A binder for this site on Dps, the DNA starvation/stationary phase protection protein from the PVC group, faced a problem of mixed chemistry. The target's helices presented aromatic and aliphatic side chains among charged ones, beside a loop rich in K and R. A 63-residue minibinder had to cover the greasy groups while leaving the polar ones either paired or in water.

Target sequence: MSKEKLNPTQNSVPAKARVELVGLLNAALADLSDLYSQAKQAHWNVRGKRFYALHKLFDEVAGSVEEHLDDVAERAVQLGGHAHGTVRQVAKASRLKDWPSDKDNQEAYVDVLAERFAVVANAVRASIDRSAALGDADTADLLTGVSRDLDKSLWLLEASR

Starting binder sequence: SRYDGMPPREAYREARLAVAEALEEVEEAGDEDNEVQPSEEEVERWLRALHEAYDAYLVLLAQ

In silico complex, binder last:
């Protein structure tokens, strides 16, 4: 988060910028890891006439998020940082509200999961310009791809209503 | 895509209609208690329709 020392690298992005980029990437990693867990929670517990259909859709969007969290973690390491992706680290850093525990109906699940995707998509999108301003077009490009795919998943969830 | 050669707005409209039709089939096959569920083919058709509608939407946005 704040004063983590970097591992040596010949990556040309200046070390001061890489500290902040690693912070941004770890914040995204925490959000994406939590989002993955919430998508799987929805996948396991959804009930209703569309249970099997939503079971499949939720697992699909969870799989996409899983790929993104890995990419973000690996970028942080490429910049000389450490990825902070344990359950306890994610619980401390994630910006998501926890998954509701009192309802499992399909309409509520679609709405809650879409909201969680929107929160993470908006946060990732907000980090794109900062990554570019820090001189790391590769991180900005990575986060653009993540942002676009989260927007697709959000669209699919909203269209599934 | 099955919508190749179709004007983008028409393709999107047709793709969204296919989503609605596939969803209706899924809902008619299931029940509230999760005891009767749509076939894997019906679910796959709905998921495919969703993705095709998204692709048509992207083409429409590119105009």
């Amino acid at each position: 988060m704040s004063k983590e020392k970097l591992n040596p690298t010949q990556n040309s992005v200046p070390a001061k910028a890489r500290v902040e980029l690693v912070g941004l990437l770890n914040a995204a990693l925490a959000d994406l890891s939590d989002l993955y867990s919430q998508a799987k929670q929805a996948h396991w517990n959804v009930r209703g006439k569309r249970f099997y259909a939503l079971h499949k859709l939720f697992d699909e969007v969870a799989g996409s998020v899983e790929e993104h969290l890995d990419d973000v973690a690996e970028r942080a390491v490429q910049l000389g940082g450490h990825a902070h992706g344990t359950v306890r680290q994610v619980a401390k850093a994630s910006r998501l509200k926890d998954w509701p525990s009192d309802k499992d109906n399909q309409e509520a699940y679609v709405d809650v999961l879409a909201e969680r995707f929107a929160v993470v998509a908006n946060a990732v999108r907000a980090s794109i310009d900062r990554s570019a301003a820090l001189g790391d077009a590769d991180t900005a490009d990575l986060l653009t791809g993540v942002s676009r795919d989260l927007d697709k998943s959000l669209w699919l969830l909203e269209a599934s209503r | 895509s099955r919508y190749d050669g179709m004007p983008p707005r028409e393709a999107y409209r047709e793709a969204r209609l296919a989503v609605a039709e596939a969803l209706e089939e899924v809902e008619e096959a299931g029940d509230e208690d999760n005891e009767v569920q749509p076939s894997e083919e019906e679910v796959e058709r709905w998921l495919r329709a969703l993705h095709e509608a998204y692709d048509a939407y992207l083409v429409l946005l590119a105009q």

Nothing was measured in an assay; all structures and effects on binding were computed.

At the start, binder Y12, R16, A53, Y54 and Y57 surrounded target W155. On the binder's first helix, L23, V26 and E27 met target R50, and in its loop, N34 and Q37 hydrogen bonded to the target backbone. On its second helix, W46 and L47 lay against target L57, and L50 against target A159.

## Design 1

Grafting N to L at position 34, Y to K at position 54 and Y to M at position 57 onto the starting binder greatly loosened its predicted grip. No reliable bound structure emerged. Binder N34 had hydrogen bonded to the backbone of target G48, which a leucine side chain cannot do, and both tyrosines had flanked target W155. Any of these changes could have been responsible, and none was kept.

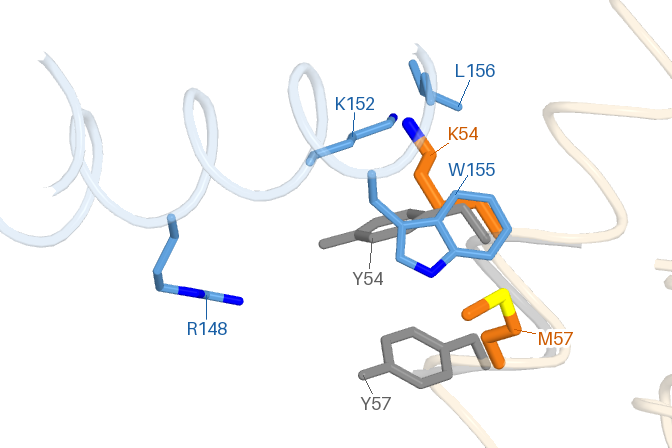
Y to K at position 54 and Y to M at position 57, overlaid on the earlier pose, with old side chains gray, new ones orange and target residues, including K152 and W155, blue. The close-ups each come from a single predicted structure, whose polar contacts are dashed; only those that persist from model to model count as bonds in the text.

## Design 2

For E to D at position 25, V to I at position 26 and W to F at position 46, predicted affinity improved. Binder residue 26 exchanged target R50 for A53, F46 retained the tryptophan's contacts with target A53, L57 and S160, and residue 25 stayed outside the interface. A better nonpolar fit may have outweighed the loss of the binder loop's hydrogen bonds to the target backbone. All three mutations were carried forward.

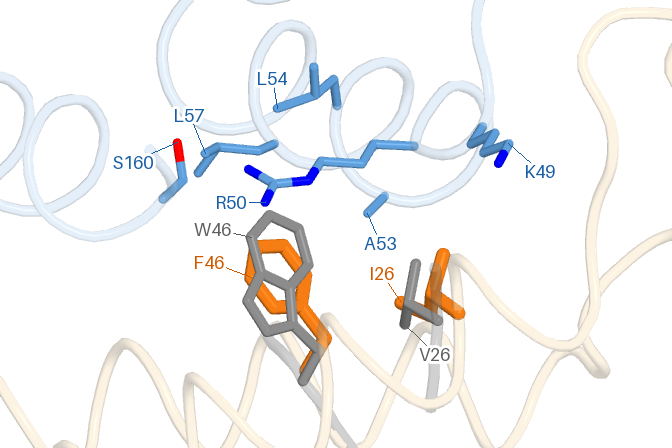
W to F at position 46 and V to I at position 26, near target R50, A53, L57 and S160.

## Design 3

The variant with E to Q at position 27 was expected to bind less avidly than the best design so far, and was dropped. Binder E27 had formed a salt bridge with target R50, whereas the neutral amide offered only a hydrogen bond. Since the two side chains are similar in size, the negative charge probably mattered beside this basic loop.

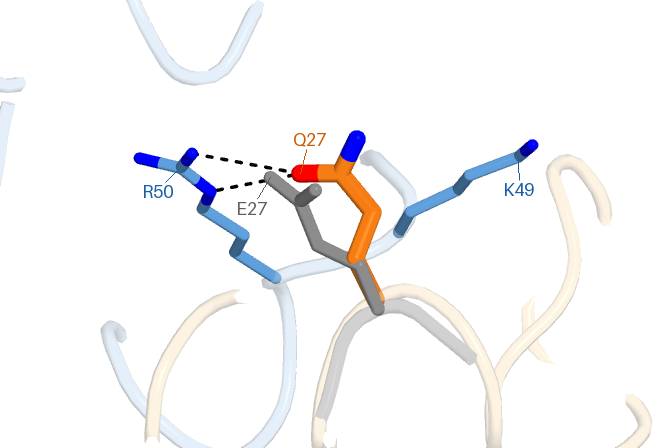
E to Q at position 27, beside target K49 and R50.

## Design 4

Computed affinity following F to M at position 46 turned out far lower, so F46 stayed. Its ring had rested on target A53, L57 and S160, but the variant could not be placed with confidence. Methionine is also hydrophobic, which suggested that this patch called for a broad, rigid ring as well as greasiness.

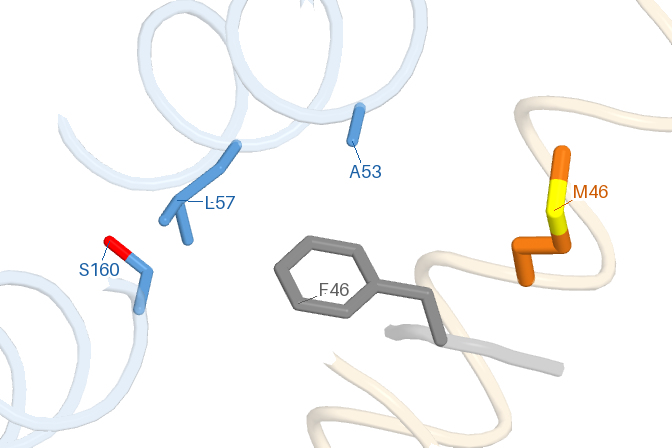
F to M at position 46, overlaid on the earlier pose near target A53, L57 and S160.

## Design 5

For E to Q at position 42, the prediction was enhanced binding, and this became the best design so far. Neither side chain, on the binder's second helix, made lasting contact with the target, and binder F46 lost touch with target S160. The contacts did not explain the gain.

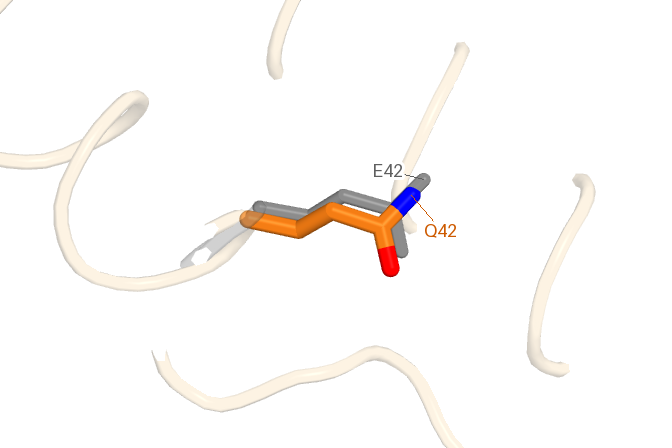
E to Q at position 42, with no target residue near enough to draw.

## Design 6

Introducing Y to N at position 12, R to D at position 16 and Y to H at position 57 loosened the modelled grip. Binder H57 stayed against target W155 and added a hydrogen bond to it, but N12 and D16 no longer engaged the target. These shorter side chains may have left the large indole ring less covered. The set was discarded.

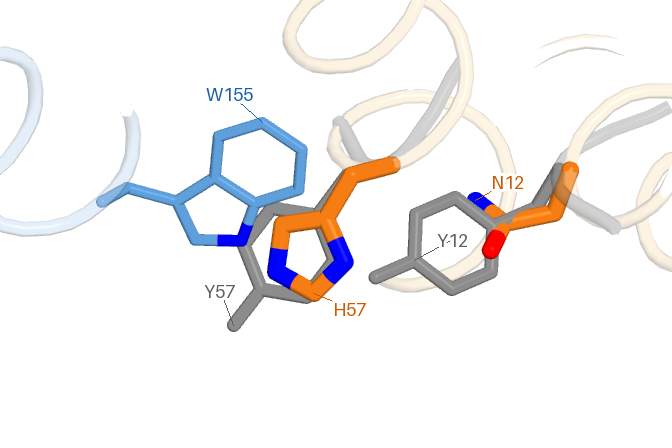
Y to H at position 57 and Y to N at position 12, with target W155.

## Design 7

With I to V at position 26, predicted affinity was essentially unaltered, and I26 was retained. Valine still reached target A53 despite having one carbon fewer. This reversal suggested that isoleucine had contributed little to the gain in design 2.

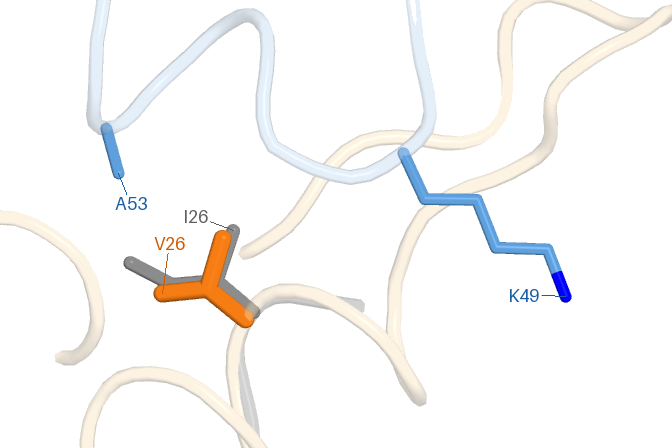
I to V at position 26, near target K49 and A53.

## Design 8

The variant with Q to T at position 37 was predicted to bind about as well as the best design so far, and was not adopted. In the binder's loop, threonine still leaned on target Y52 but lacked glutamine's hydrogen bond to it. That bond apparently added little, as often happens where water can take a partner's place.

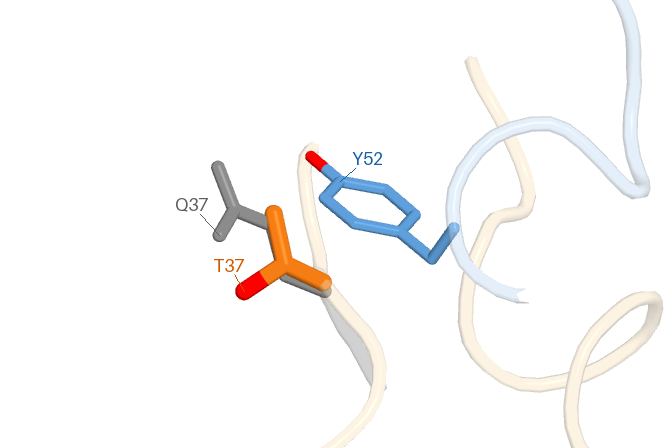
Q to T at position 37, beside target Y52.

## Design 9

Modelled affinity following A to F at position 53 came out lower, and the alanine stayed. The new ring touched target A159 as well as W155, but binder Y12 and R16 both lost their hold on target W155. A small residue here probably left room for its neighbors to close around the indole.

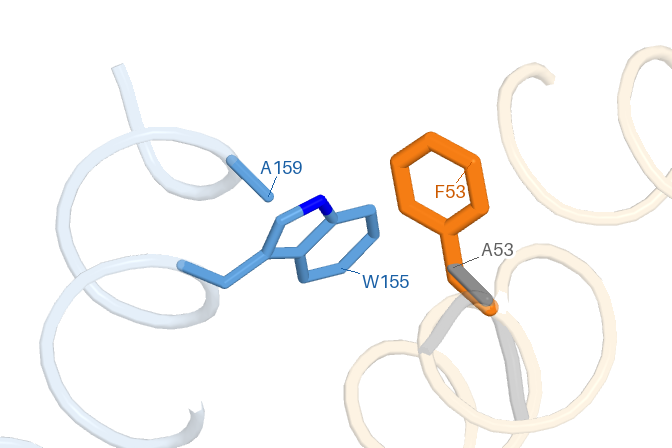
A to F at binder position 53, with target W155 and A159.

## Design 10

For I to F at position 26, Q to E at position 37 and F to E at position 46, the prediction was sharply reduced binding, and all were rejected. No dependable complex was obtained. Putting a carboxylate where binder F46 had covered target A53 and L57 was plausibly costly, although added bulk at position 26 or charge at 37 could also have contributed.

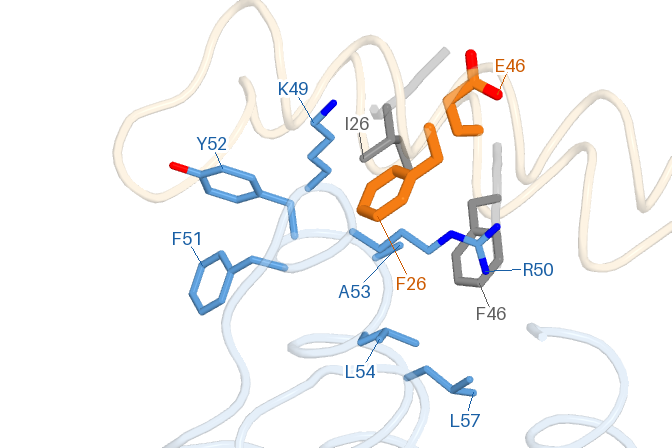
I to F at position 26 and F to E at position 46, overlaid on the earlier pose near target R50, A53 and L57.

## Design 11

Grafting V to L at position 19 onto the best design so far weakened its predicted hold. Valine, on the first helix, had only grazed target A159, whereas leucine settled against it. The binder's loop gained contacts too, but binder R16 lost target W155, and binder E27 lost target K49. The extra bulk may have unseated these interactions, and V19 was kept.

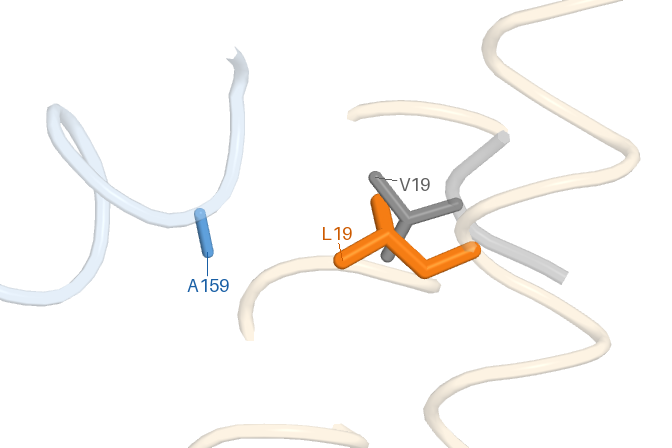
V to L at position 19, beside target A159.

## Design 12

With G to S at position 30, computed affinity improved, and the mutation was carried forward. Glycine had made no lasting contact, but serine lay against target K49 and hydrogen bonded to its backbone. Binder E32 also met target K49, while binder N34 regained target F51 and its bond to the target G48 backbone. Serine, less flexible than glycine and bearing a hydroxyl, probably helped seat one loop against the other.

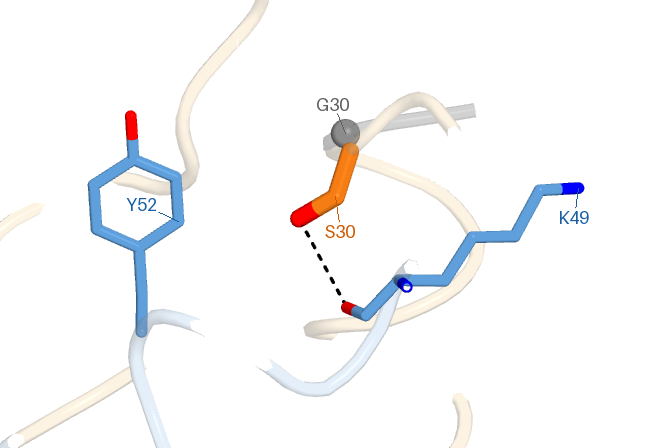
G to S at position 30, near target K49 and Y52.

## Design 13

The variant with R to K at position 16, L to A at position 23 and E to I at position 32 was expected to bind far less avidly than the best design so far. Binder K16 lost arginine's contacts with target W155 and A159, and A23 kept target R50 but not S160. Binder residue 32 moved from target K49 to F51 and Y52, while binder S30 and N34 lost their bonds to the target loop's backbone. A hydrophobic residue may have drawn the binder's loop out of place, but its effect was not isolated. None was kept.

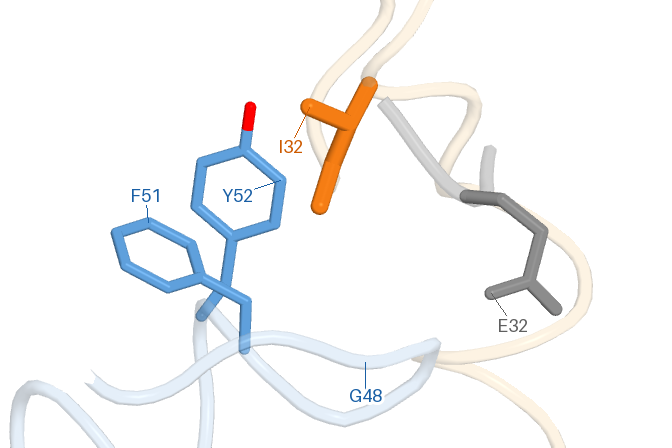
E to I at position 32, with the earlier binder overlaid on the new pose near target G48, F51 and Y52.

## Design 14

Predicted affinity following R to K at position 16, D to S at position 31 and F to W at position 46 turned out lower, and the set was dropped. Binder W46 reached target S160 in addition to A53 and L57, and S31 merely brushed target K49. Binder K16 again failed to engage, perhaps because lysine lacks the flat guanidinium group that suits an indole, though the other mutations may have shared the cost.

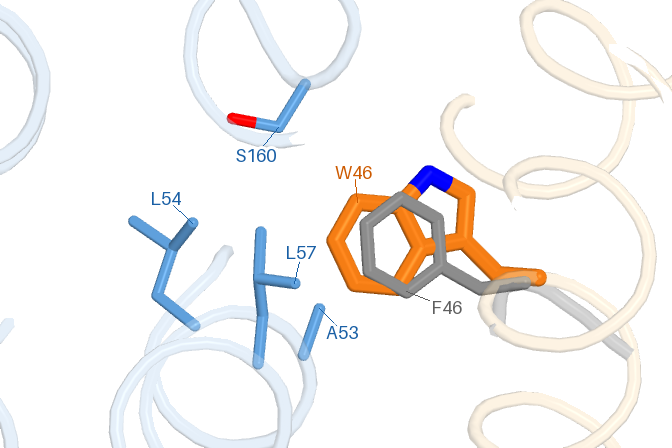
F to W at position 46, near target A53, L57 and S160.

## Design 15

For P to L at position 38, the prediction was reduced binding, so proline stayed. It had rested on target Y52, whereas leucine found no stable partner. Binder E32 also lost target K49, and binder N34 lost target G48 and F51, suggesting that proline's constrained backbone had shaped the surrounding loop.

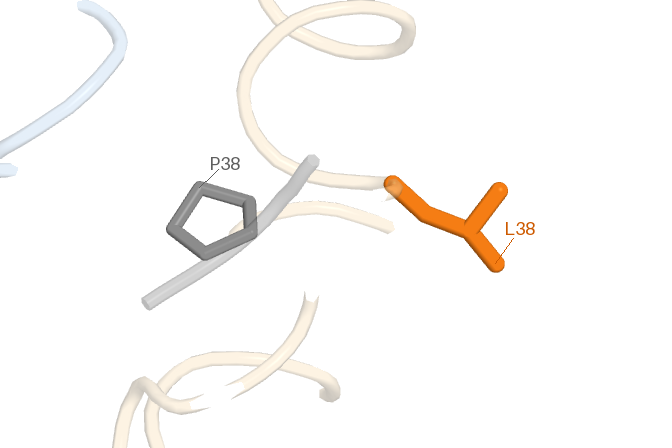
P to L at position 38, with the earlier binder overlaid on the new pose and no target residue near enough to draw.

## Design 16

Introducing Y to W at position 12 slackened the computed grip, and the tyrosine was kept. The larger ring still touched target W155, but binder R16 lost both target W155 and A159. As in design 9, added bulk seemed to displace a useful neighbor.

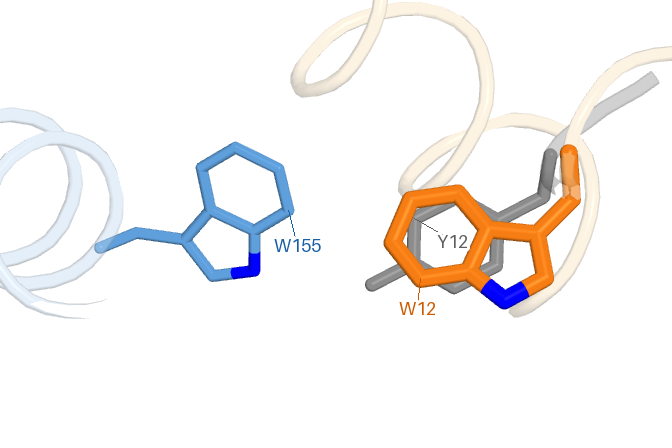
Y to W at position 12, beside target W155.

## Design 17

For I to V at position 26, now alongside binder S30, predicted affinity was again about unaltered. Contact with target A53 persisted, although binder L23 lost target S160 and binder F46 lost target L57. Either branched side chain appeared adequate, and I26 remained.

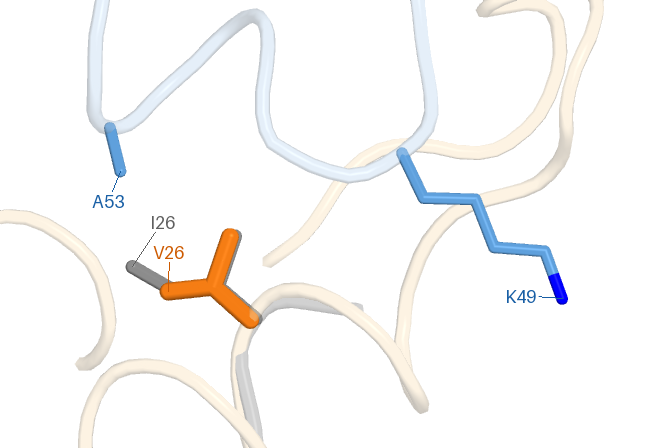
I to V at position 26, with target K49 and A53.

## Design 18

The variant with R to K at position 16, F to S at position 46 and L to N at position 50 was predicted to bind far less avidly than the best design so far, and was discarded. Its position on the target was uncertain. Binder F46 and L50 had together covered target A53, L57 and A159, a nonpolar surface presumably ill served by small polar groups. Losing binder R16 may have added to the cost.

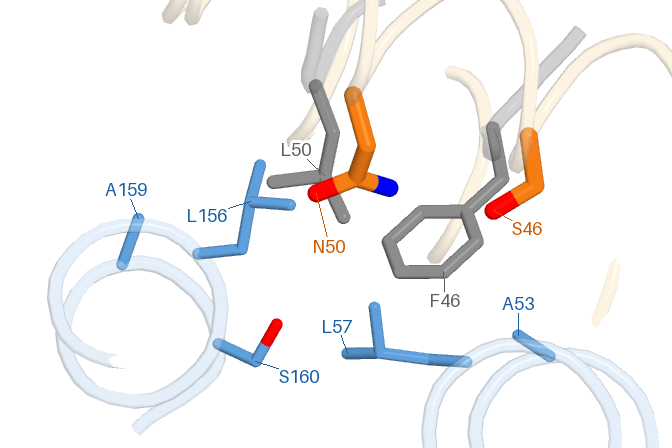
L to N at position 50 and F to S at position 46, near target A53, L57 and A159.

## Design 19

Modelled affinity following L to Y at position 23, S to A at position 30 and Y to F at position 54 came out lower, and none was adopted. Binder Y23 gained a hydrogen bond to the target S160 backbone, and F54 kept target K152 and W155. However, binder A30 lacked serine's bond to target K49, while binder R16 and F46 parted from target W155 and L57, respectively. These losses may have outweighed the new bond.

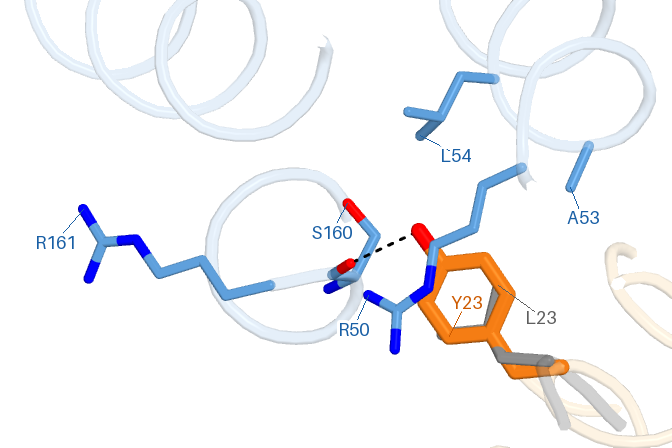
L to Y at position 23, near target R50, A53 and S160.

## The resulting binder

The best overall was design 12, predicted to bind far better than the start. It carried E to D at position 25, V to I at position 26, G to S at position 30, E to Q at position 42 and W to F at position 46, and its interface was modelled with confidence.

Final binder sequence: SRYDGMPPREAYREARLAVAEALEDIEEASDEDNEVQPSEEQVERFLRALHEAYDAYLVLLAQ

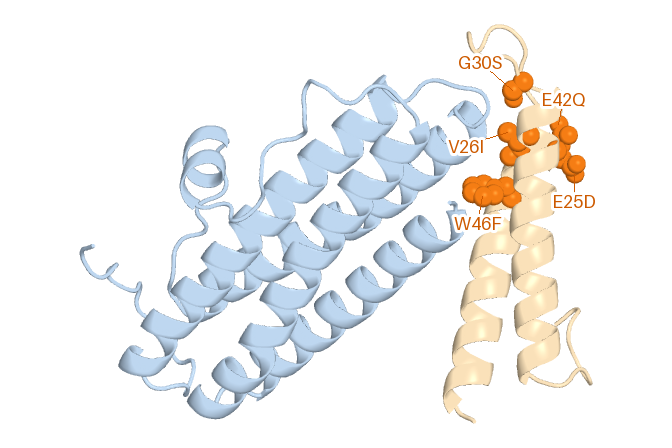
The whole final complex, with the target pale blue, the binder pale orange and side chains that differ from the start as orange spheres.

The predictions favored a hydrophobic center, with an aromatic ring at binder position 46, L at 50 and I or V at 26, covering target A53, L57 and A159. Around target W155, they favored binder Y12 and R16 with a small A53; binder Y54 and Y57 completed this enclosure but were never changed alone. Along target residues 48 to 52, they favored a negative charge at binder position 27, a small hydrogen-bonding serine at 30 and proline at 38. They disfavored methionine at binder position 46, mutation sets that made the center polar, and extra bulk at binder positions 12, 19 and 53, where larger side chains came at the expense of their neighbors' contacts.